# Antibody Fv variants against a Campylobacter RepL domain protein

The target was a plasmid replication protein RepL domain-containing protein from Campylobacter.

Target sequence: MELYKSIVSMILGEKKSEIIEFIANNLDDDKRFKYTIKELCDELNISKPTAIETINLLTQKRVIKKIKNGVYQLNI

Starting Fv, with heavy chain (HC) and light chain (LC) each numbered sequentially: VH: EVQLVQSGAEVKKPGASVKVSCKASGYTFTDYPMHWVRQAPGQGLEWIGGIDPEDGETIYRRKFQGRVTMTADTSTSTVYMELSSLRSEDTAVYYCARKYGFYFEYWGQGTLVTVSS VL: DVQVTQSPSSLSASVGDRVTITCRSSQSEEDLDDAIIISWYLHKPGKAPQLLIYEDVRRASGVPDRFSGSGSGTDFTLTISSLQPEDFATYYCMQYYDDLLTFGQGTKVEIK

All structures and binding effects described here were computed, and none was measured.

## CDR-L1, the third loops and CDR-H1

Round 1 combined HC Y103F + LC A35F, for a large predicted gain. LC Ala35 had touched only target Lys48, whereas the phenylalanine also lay against Ile37, Lys38 and Cys41. HC residue 103 only grazed target Asn56 with either ring. LC Asp34 gained a hydrogen bond to the target Lys38 backbone, while LC Asp33 and LC Arg58 lost hydrogen bonds. Better coverage of nonpolar surface by LC Phe35 seemed the likeliest explanation, though neither substitution was made alone. The pair became the current lead.

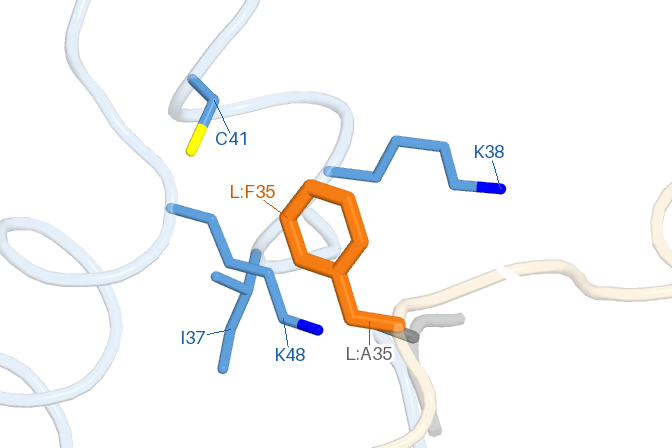
LC A35F beside target Ile37, Lys38, Cys41 and Lys48, with the old side chain gray, the new one orange and target residues blue. The close-ups each come from a single predicted structure, whose polar contacts are dashed; the description keeps to bonds found in a majority of the models.

In round 2, HC Y100F + LC Y97G made the design far less likely to bind, by the model. HC Phe100 still rested on target Asn56 and Gln60, while LC Gly97 gave up a marginal contact with target Asn69. LC Asp34 and LC Asp98 also lost contacts with Asn69, so the flexible glycine may have unsettled CDR-L3 and its surroundings. The effects of the two substitutions could not be separated.

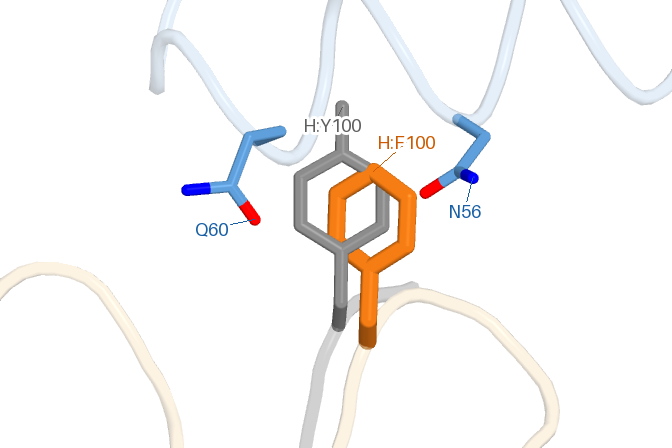
HC Y100F with target Asn56 and Gln60.

Round 3 tried HC T30E, and predicted binding stayed about the same. This position hydrogen-bonded to target Arg62 through its backbone, which glutamate supplied just as threonine had. A new salt bridge between HC Glu54 and that arginine brought no evident advantage, and the current lead was kept.

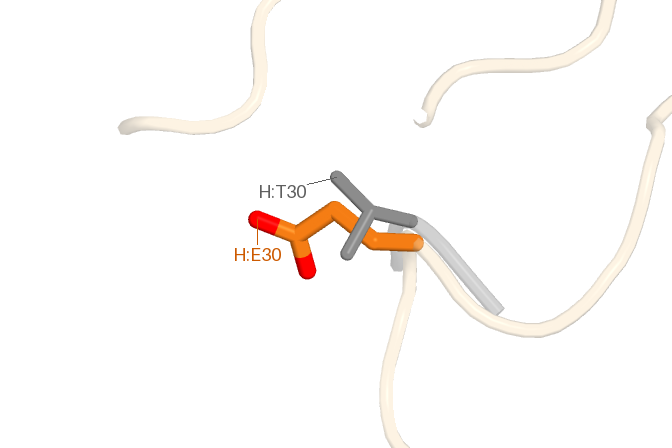
HC T30E, with no target residue near enough to be drawn.

## Around target Ile37, Gln60 and Arg62

LC F35P, in round 4, was predicted to impair binding severely. Proline still met target Ile37 and Lys48 but fell short of Lys38 and Cys41. Next door, LC Asp34 lost its contact with target Thr36 and its hydrogen bond to the Lys38 backbone. The smaller, constrained residue probably both uncovered target surface and shifted its neighbor in the loop.

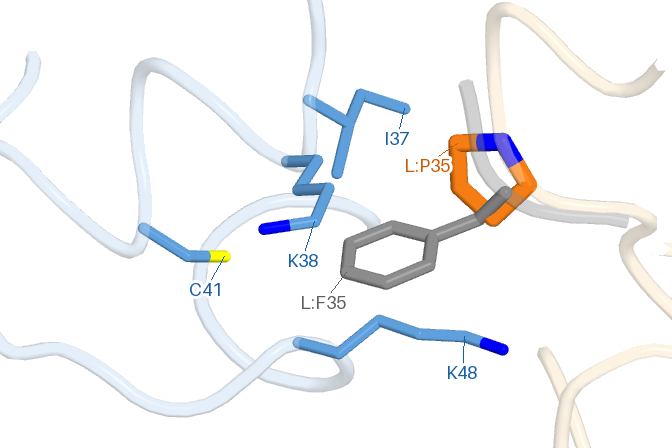
LC F35P among target Ile37, Lys38, Cys41 and Lys48.

Round 5 introduced HC Y100P, which left the design about as likely to bind, by the model. The tyrosine had lain across target Asn56 and Gln60, and proline hardly reached either. The ring therefore appeared dispensable, which pointed to LC Y97G as the likelier source of the loss in round 2, without proving it. The proline was not carried forward.

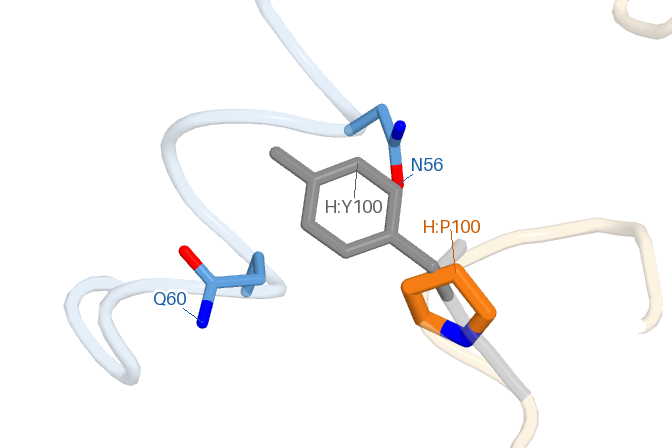
HC Y100P next to target Asn56 and Gln60.

Round 6, HC D52Y, gave a predicted loss. The aspartate in CDR-H2 had formed a salt bridge with target Arg62, whereas tyrosine leaned on the arginine and hydrogen-bonded to it. HC Glu54 and HC Asp55 now paired with Arg62, but HC Asp55 left target Lys65, and HC Thr30 lost its backbone hydrogen bond. A compact acid seemed to suit this spot better than a bulky neutral ring that rearranged the surrounding charge pairs.

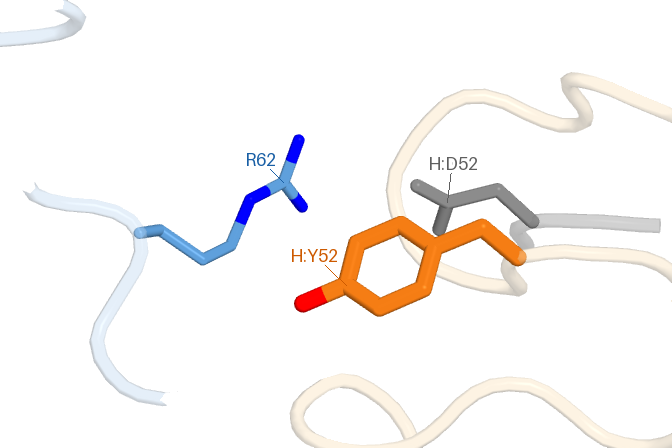
HC D52Y facing target Arg62.

With HC F102S + LC F35P, round 7 produced a large predicted loss. HC Phe102 in CDR-H3 had rested on target Ile52, while serine only brushed Asn56. LC Pro35 again missed target Lys38 and Cys41, and hydrogen bonds from the flanking LC Asp34 and LC Ile36 were lost. Since the proline alone had been very costly, the result said little about the serine.

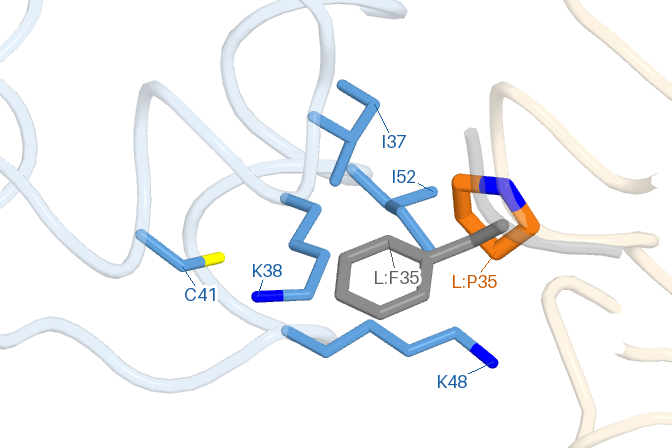
LC F35P with target Ile37, Lys38, Cys41, Lys48 and Ile52.

Round 8 tested LC I37F, with no appreciable change in predicted binding. The isoleucine had contacted target Ile52, and the ring extended to target Ile37 and Lys48 as well. Meanwhile LC Phe35 slipped off target Cys41, and the HC Asp31 backbone lost its hydrogen bond to target Gln60. The gains and losses may have cancelled, and the current lead kept its isoleucine.

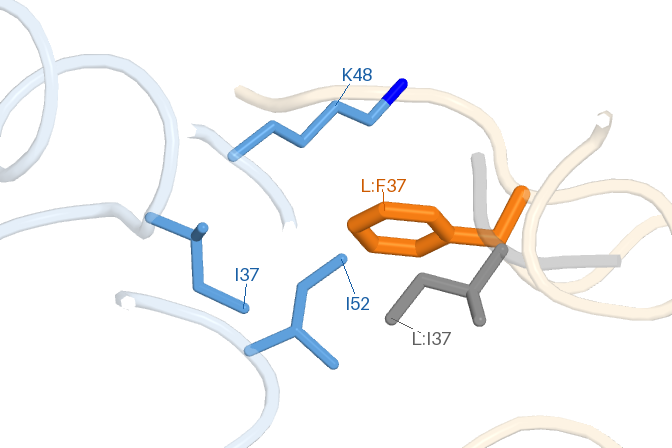
LC I37F beside the target's Ile37, Lys48 and Ile52.

In round 9, LC D34H was predicted to impair binding greatly. The aspartate had nestled against target Thr36, Ile37 and Asn69 and hydrogen-bonded to the backbone of Ile37 and Lys38. Those last residues begin a helix, where exposed backbone NH groups generally welcome a small, negatively charged acceptor. Histidine was probably a poor replacement, but the variant could not be placed reliably on the target, so its contacts remained unknown.

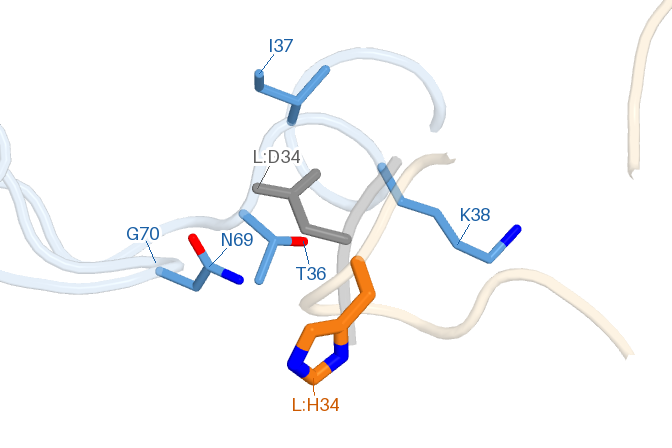
LC D34H with target Thr36, Ile37, Lys38, Asn69 and Gly70.

## CDR-L2 and the target helix around Ile52

Round 10 brought in LC E55A, and the design was more likely to bind, by the model. Alanine kept the contact with target Ile52 but gave up the glutamate's hydrogen bond to Asn56. LC Val57 now reached target Pro49, HC Phe102 reached target Ile37, and LC Asp33 regained a hydrogen bond to target Asn69, although LC Phe35 left Cys41. Plausibly, holding a charge against nonpolar Ile52 had cost more than the hydrogen bond repaid, and the smaller residue let its neighbors settle. This variant became the current lead.

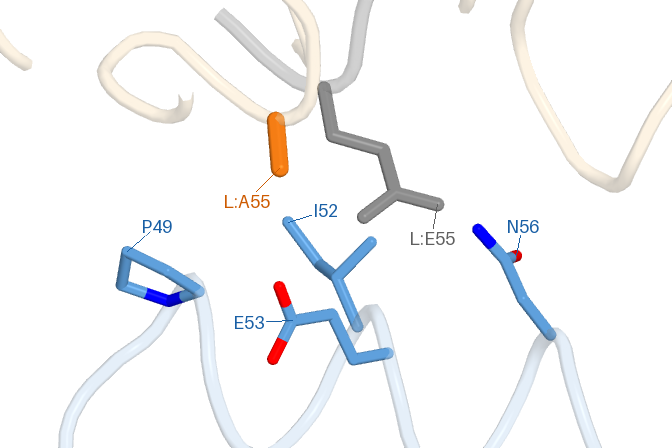
LC E55A opposite target Pro49, Ile52, Glu53 and Asn56.

LC R58K followed in round 11 and was predicted to be roughly neutral. Arginine had lain against target Pro49 and Glu53, forming a salt bridge with the latter, whereas lysine made only glancing contact with both. That charge pair apparently contributed little, as is common when water competes for the partners. Arginine stayed in the current lead.

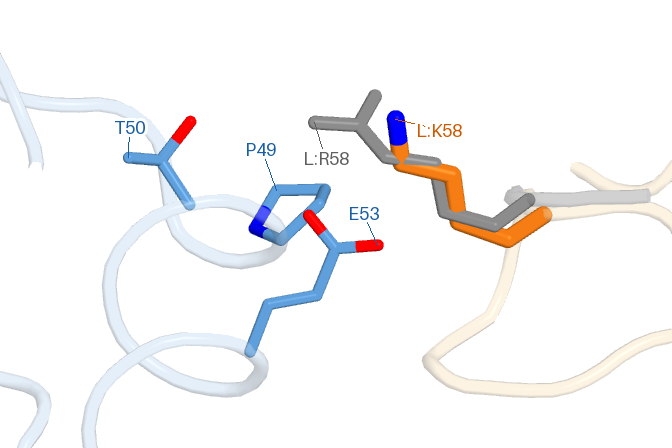
LC R58K near target Pro49, Thr50 and Glu53.

## The target stretch from Arg62 to Asn69

Round 12 reversed a charge in CDR-H2 with HC E54R, giving neither a predicted gain nor a loss. Both side chains rested against target Arg62, and the new one put a positive charge close to it. The contacts did not explain why this was tolerated, and the substitution was not retained.

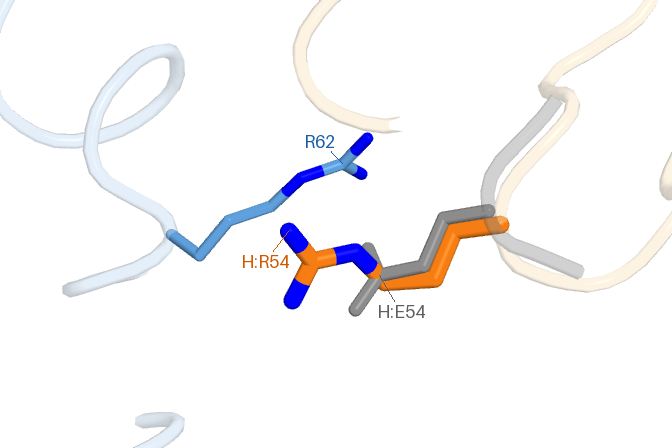
HC E54R alongside target Arg62.

LC Y96W + LC D98L, in round 13, left the design less likely to bind, by the model. In CDR-L3, tryptophan lost the tyrosine's hydrogen bond to target Lys66. Leucine still touched target Asn69 but could not bond to its backbone as aspartate had. Among other shifts, LC Asp99 gained a salt bridge with target Lys66 and HC Glu57 lost its own with Lys65. This polar stretch seemed to prefer hydrogen-bonding partners to added bulk, although either substitution could have been responsible.

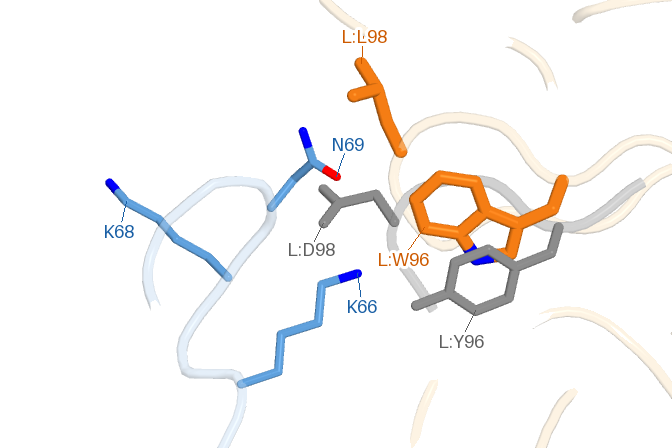
LC Y96W + LC D98L with target Lys66, Lys68 and Asn69.

Round 14 shortened an acid through HC E57D, and predicted binding hardly moved. Glutamate had formed a salt bridge with target Lys65, which aspartate scarcely reached. This suggested that the bridge was minor and that its loss had not driven the previous result. The current lead stood.

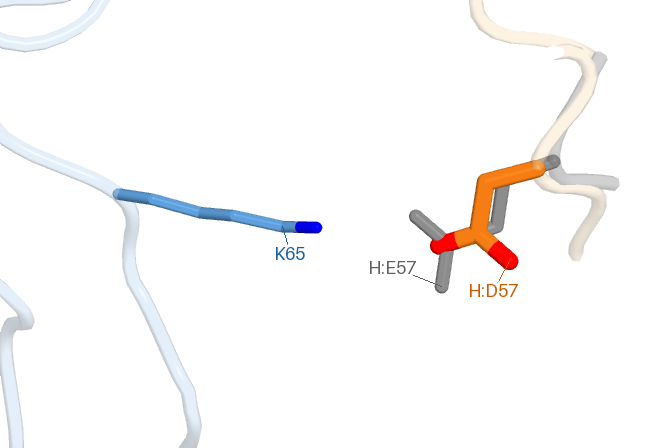
HC E57D near target Lys65.

## CDR-H3 and the first loop of each chain

Round 15 paired HC Y100I + LC D34I, and the predicted loss was large. HC Ile100 only skimmed target Asn56 and Gln60, much as the tolerated proline had. LC Ile34 still touched target Asn69 but lost the aspartate's contacts with target Thr36 and Ile37, along with its hydrogen bonds to the Ile37 and Lys38 backbone. Together with rounds 5 and 9, this suggested that the main cost was putting a side chain with no acceptor at the start of the helix.

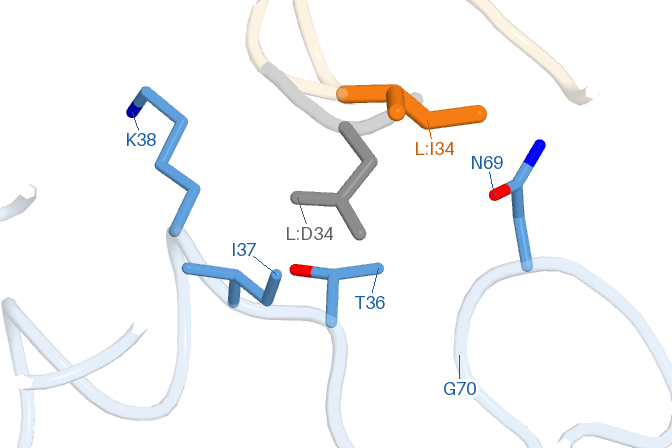
LC D34I among target Thr36, Ile37, Lys38, Asn69 and Gly70.

HC T30Y made little predicted difference in round 16. The backbone hydrogen bond to target Arg62 persisted, as it had with glutamate. Small, acidic and aromatic residues had now fared alike here, consistent with a contact that did not involve the side chain. Threonine was kept.

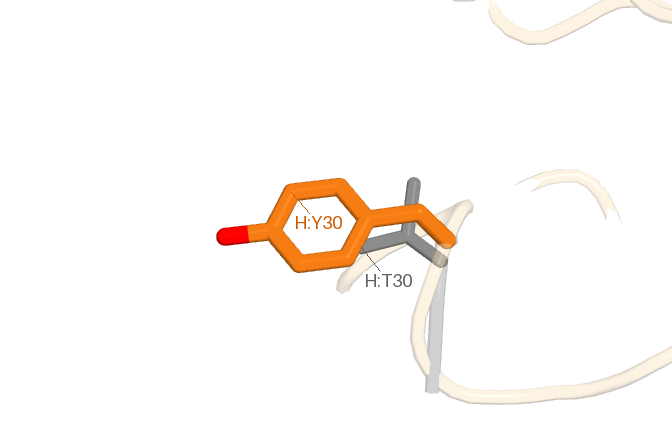
HC T30Y, with no target residue within drawing distance.

Round 17 examined HC F102Q, which was predicted to improve binding. In the current lead, the phenylalanine had pressed against target Ile37, Ile52 and Asn56. Glutamine exchanged that packing for a hydrogen bond to Asn56, and LC Arg58 eased away from target Glu53 while keeping its salt bridge. An amide can both donate and accept hydrogen bonds, and glutamine may have offered the reach that serine lacked in round 7. The substitution joined the current lead.

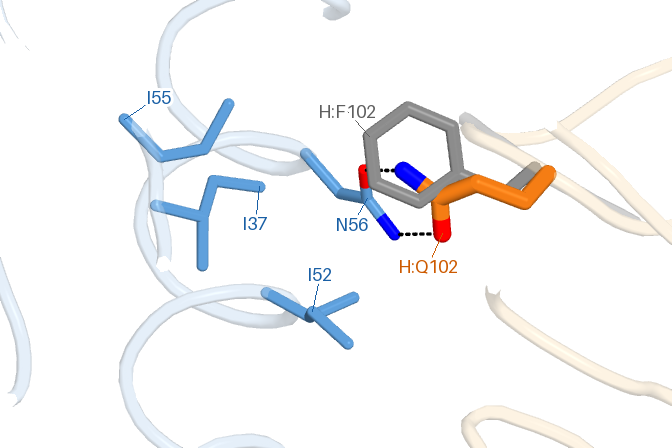
HC F102Q with target Ile37, Ile52, Ile55 and Asn56.

In round 18, HC G101S led to a predicted loss. Glycine had only lightly touched target Asn56 in the current lead, while serine sat against it and formed a hydrogen bond. LC Ala55, however, lost its contact with target Ile52. Even a small side chain may have crowded this spot or disfavored a loop shape open to glycine, so the added hydrogen bond was a poor guide to the outcome.

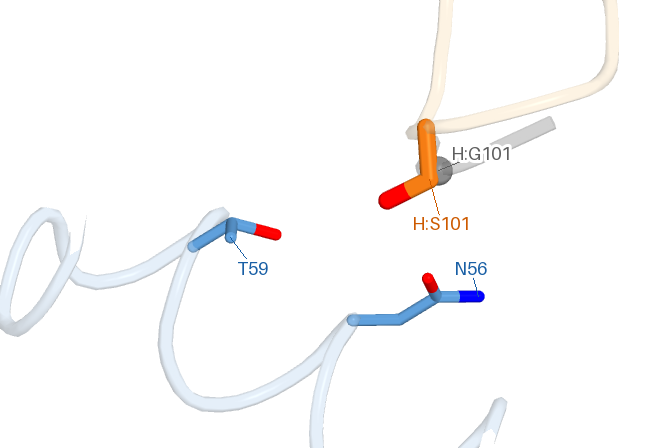
HC G101S beside target Asn56 and Thr59.

## The interface as a whole

The best design was the one from round 17, carrying HC F102Q + HC Y103F + LC A35F + LC E55A. By the model, it was far more likely to bind than the starting Fv, and its interface was predicted with confidence.

Final sequence: VH: EVQLVQSGAEVKKPGASVKVSCKASGYTFTDYPMHWVRQAPGQGLEWIGGIDPEDGETIYRRKFQGRVTMTADTSTSTVYMELSSLRSEDTAVYYCARKYGQFFEYWGQGTLVTVSS VL: DVQVTQSPSSLSASVGDRVTITCRSSQSEEDLDDFIIISWYLHKPGKAPQLLIYADVRRASGVPDRFSGSGSGTDFTLTISSLQPEDFATYYCMQYYDDLLTFGQGTKVEIK

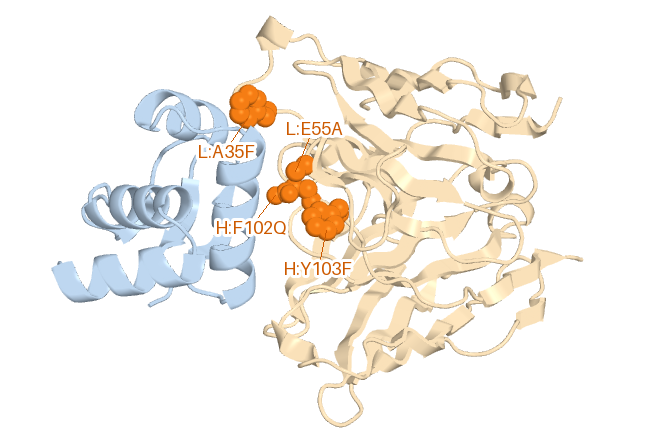
The whole final complex, with the target pale blue, the binder pale orange and side chains that differ from the start as orange spheres.

The predictions most strongly favored a pair of residues in CDR-L1: an aspartate at LC 34 to accept hydrogen bonds from the backbone of target Ile37 and Lys38, and a phenylalanine at LC 35 to cover target Ile37, Lys38 and Lys48. Along the helix bearing target Ile52 and Asn56, they favored a small nonpolar residue at LC 55, glutamine at HC 102 and glycine at HC 101. On the basic stretch beyond, they preferred a short acid at HC 52 for target Arg62. They also supported keeping LC Tyr96, Tyr97 and Asp98 near target Lys66 and Asn69, though that evidence came only from paired substitutions.

HC 30, 54, 57 and 100 and LC 37 and 58 tolerated the single substitutions tried, with no predicted benefit. The changes to avoid, by the model, were replacing LC Asp34, placing proline at LC 35, adding bulk at HC 52 or HC 101, and probably stripping polar groups from CDR-L3.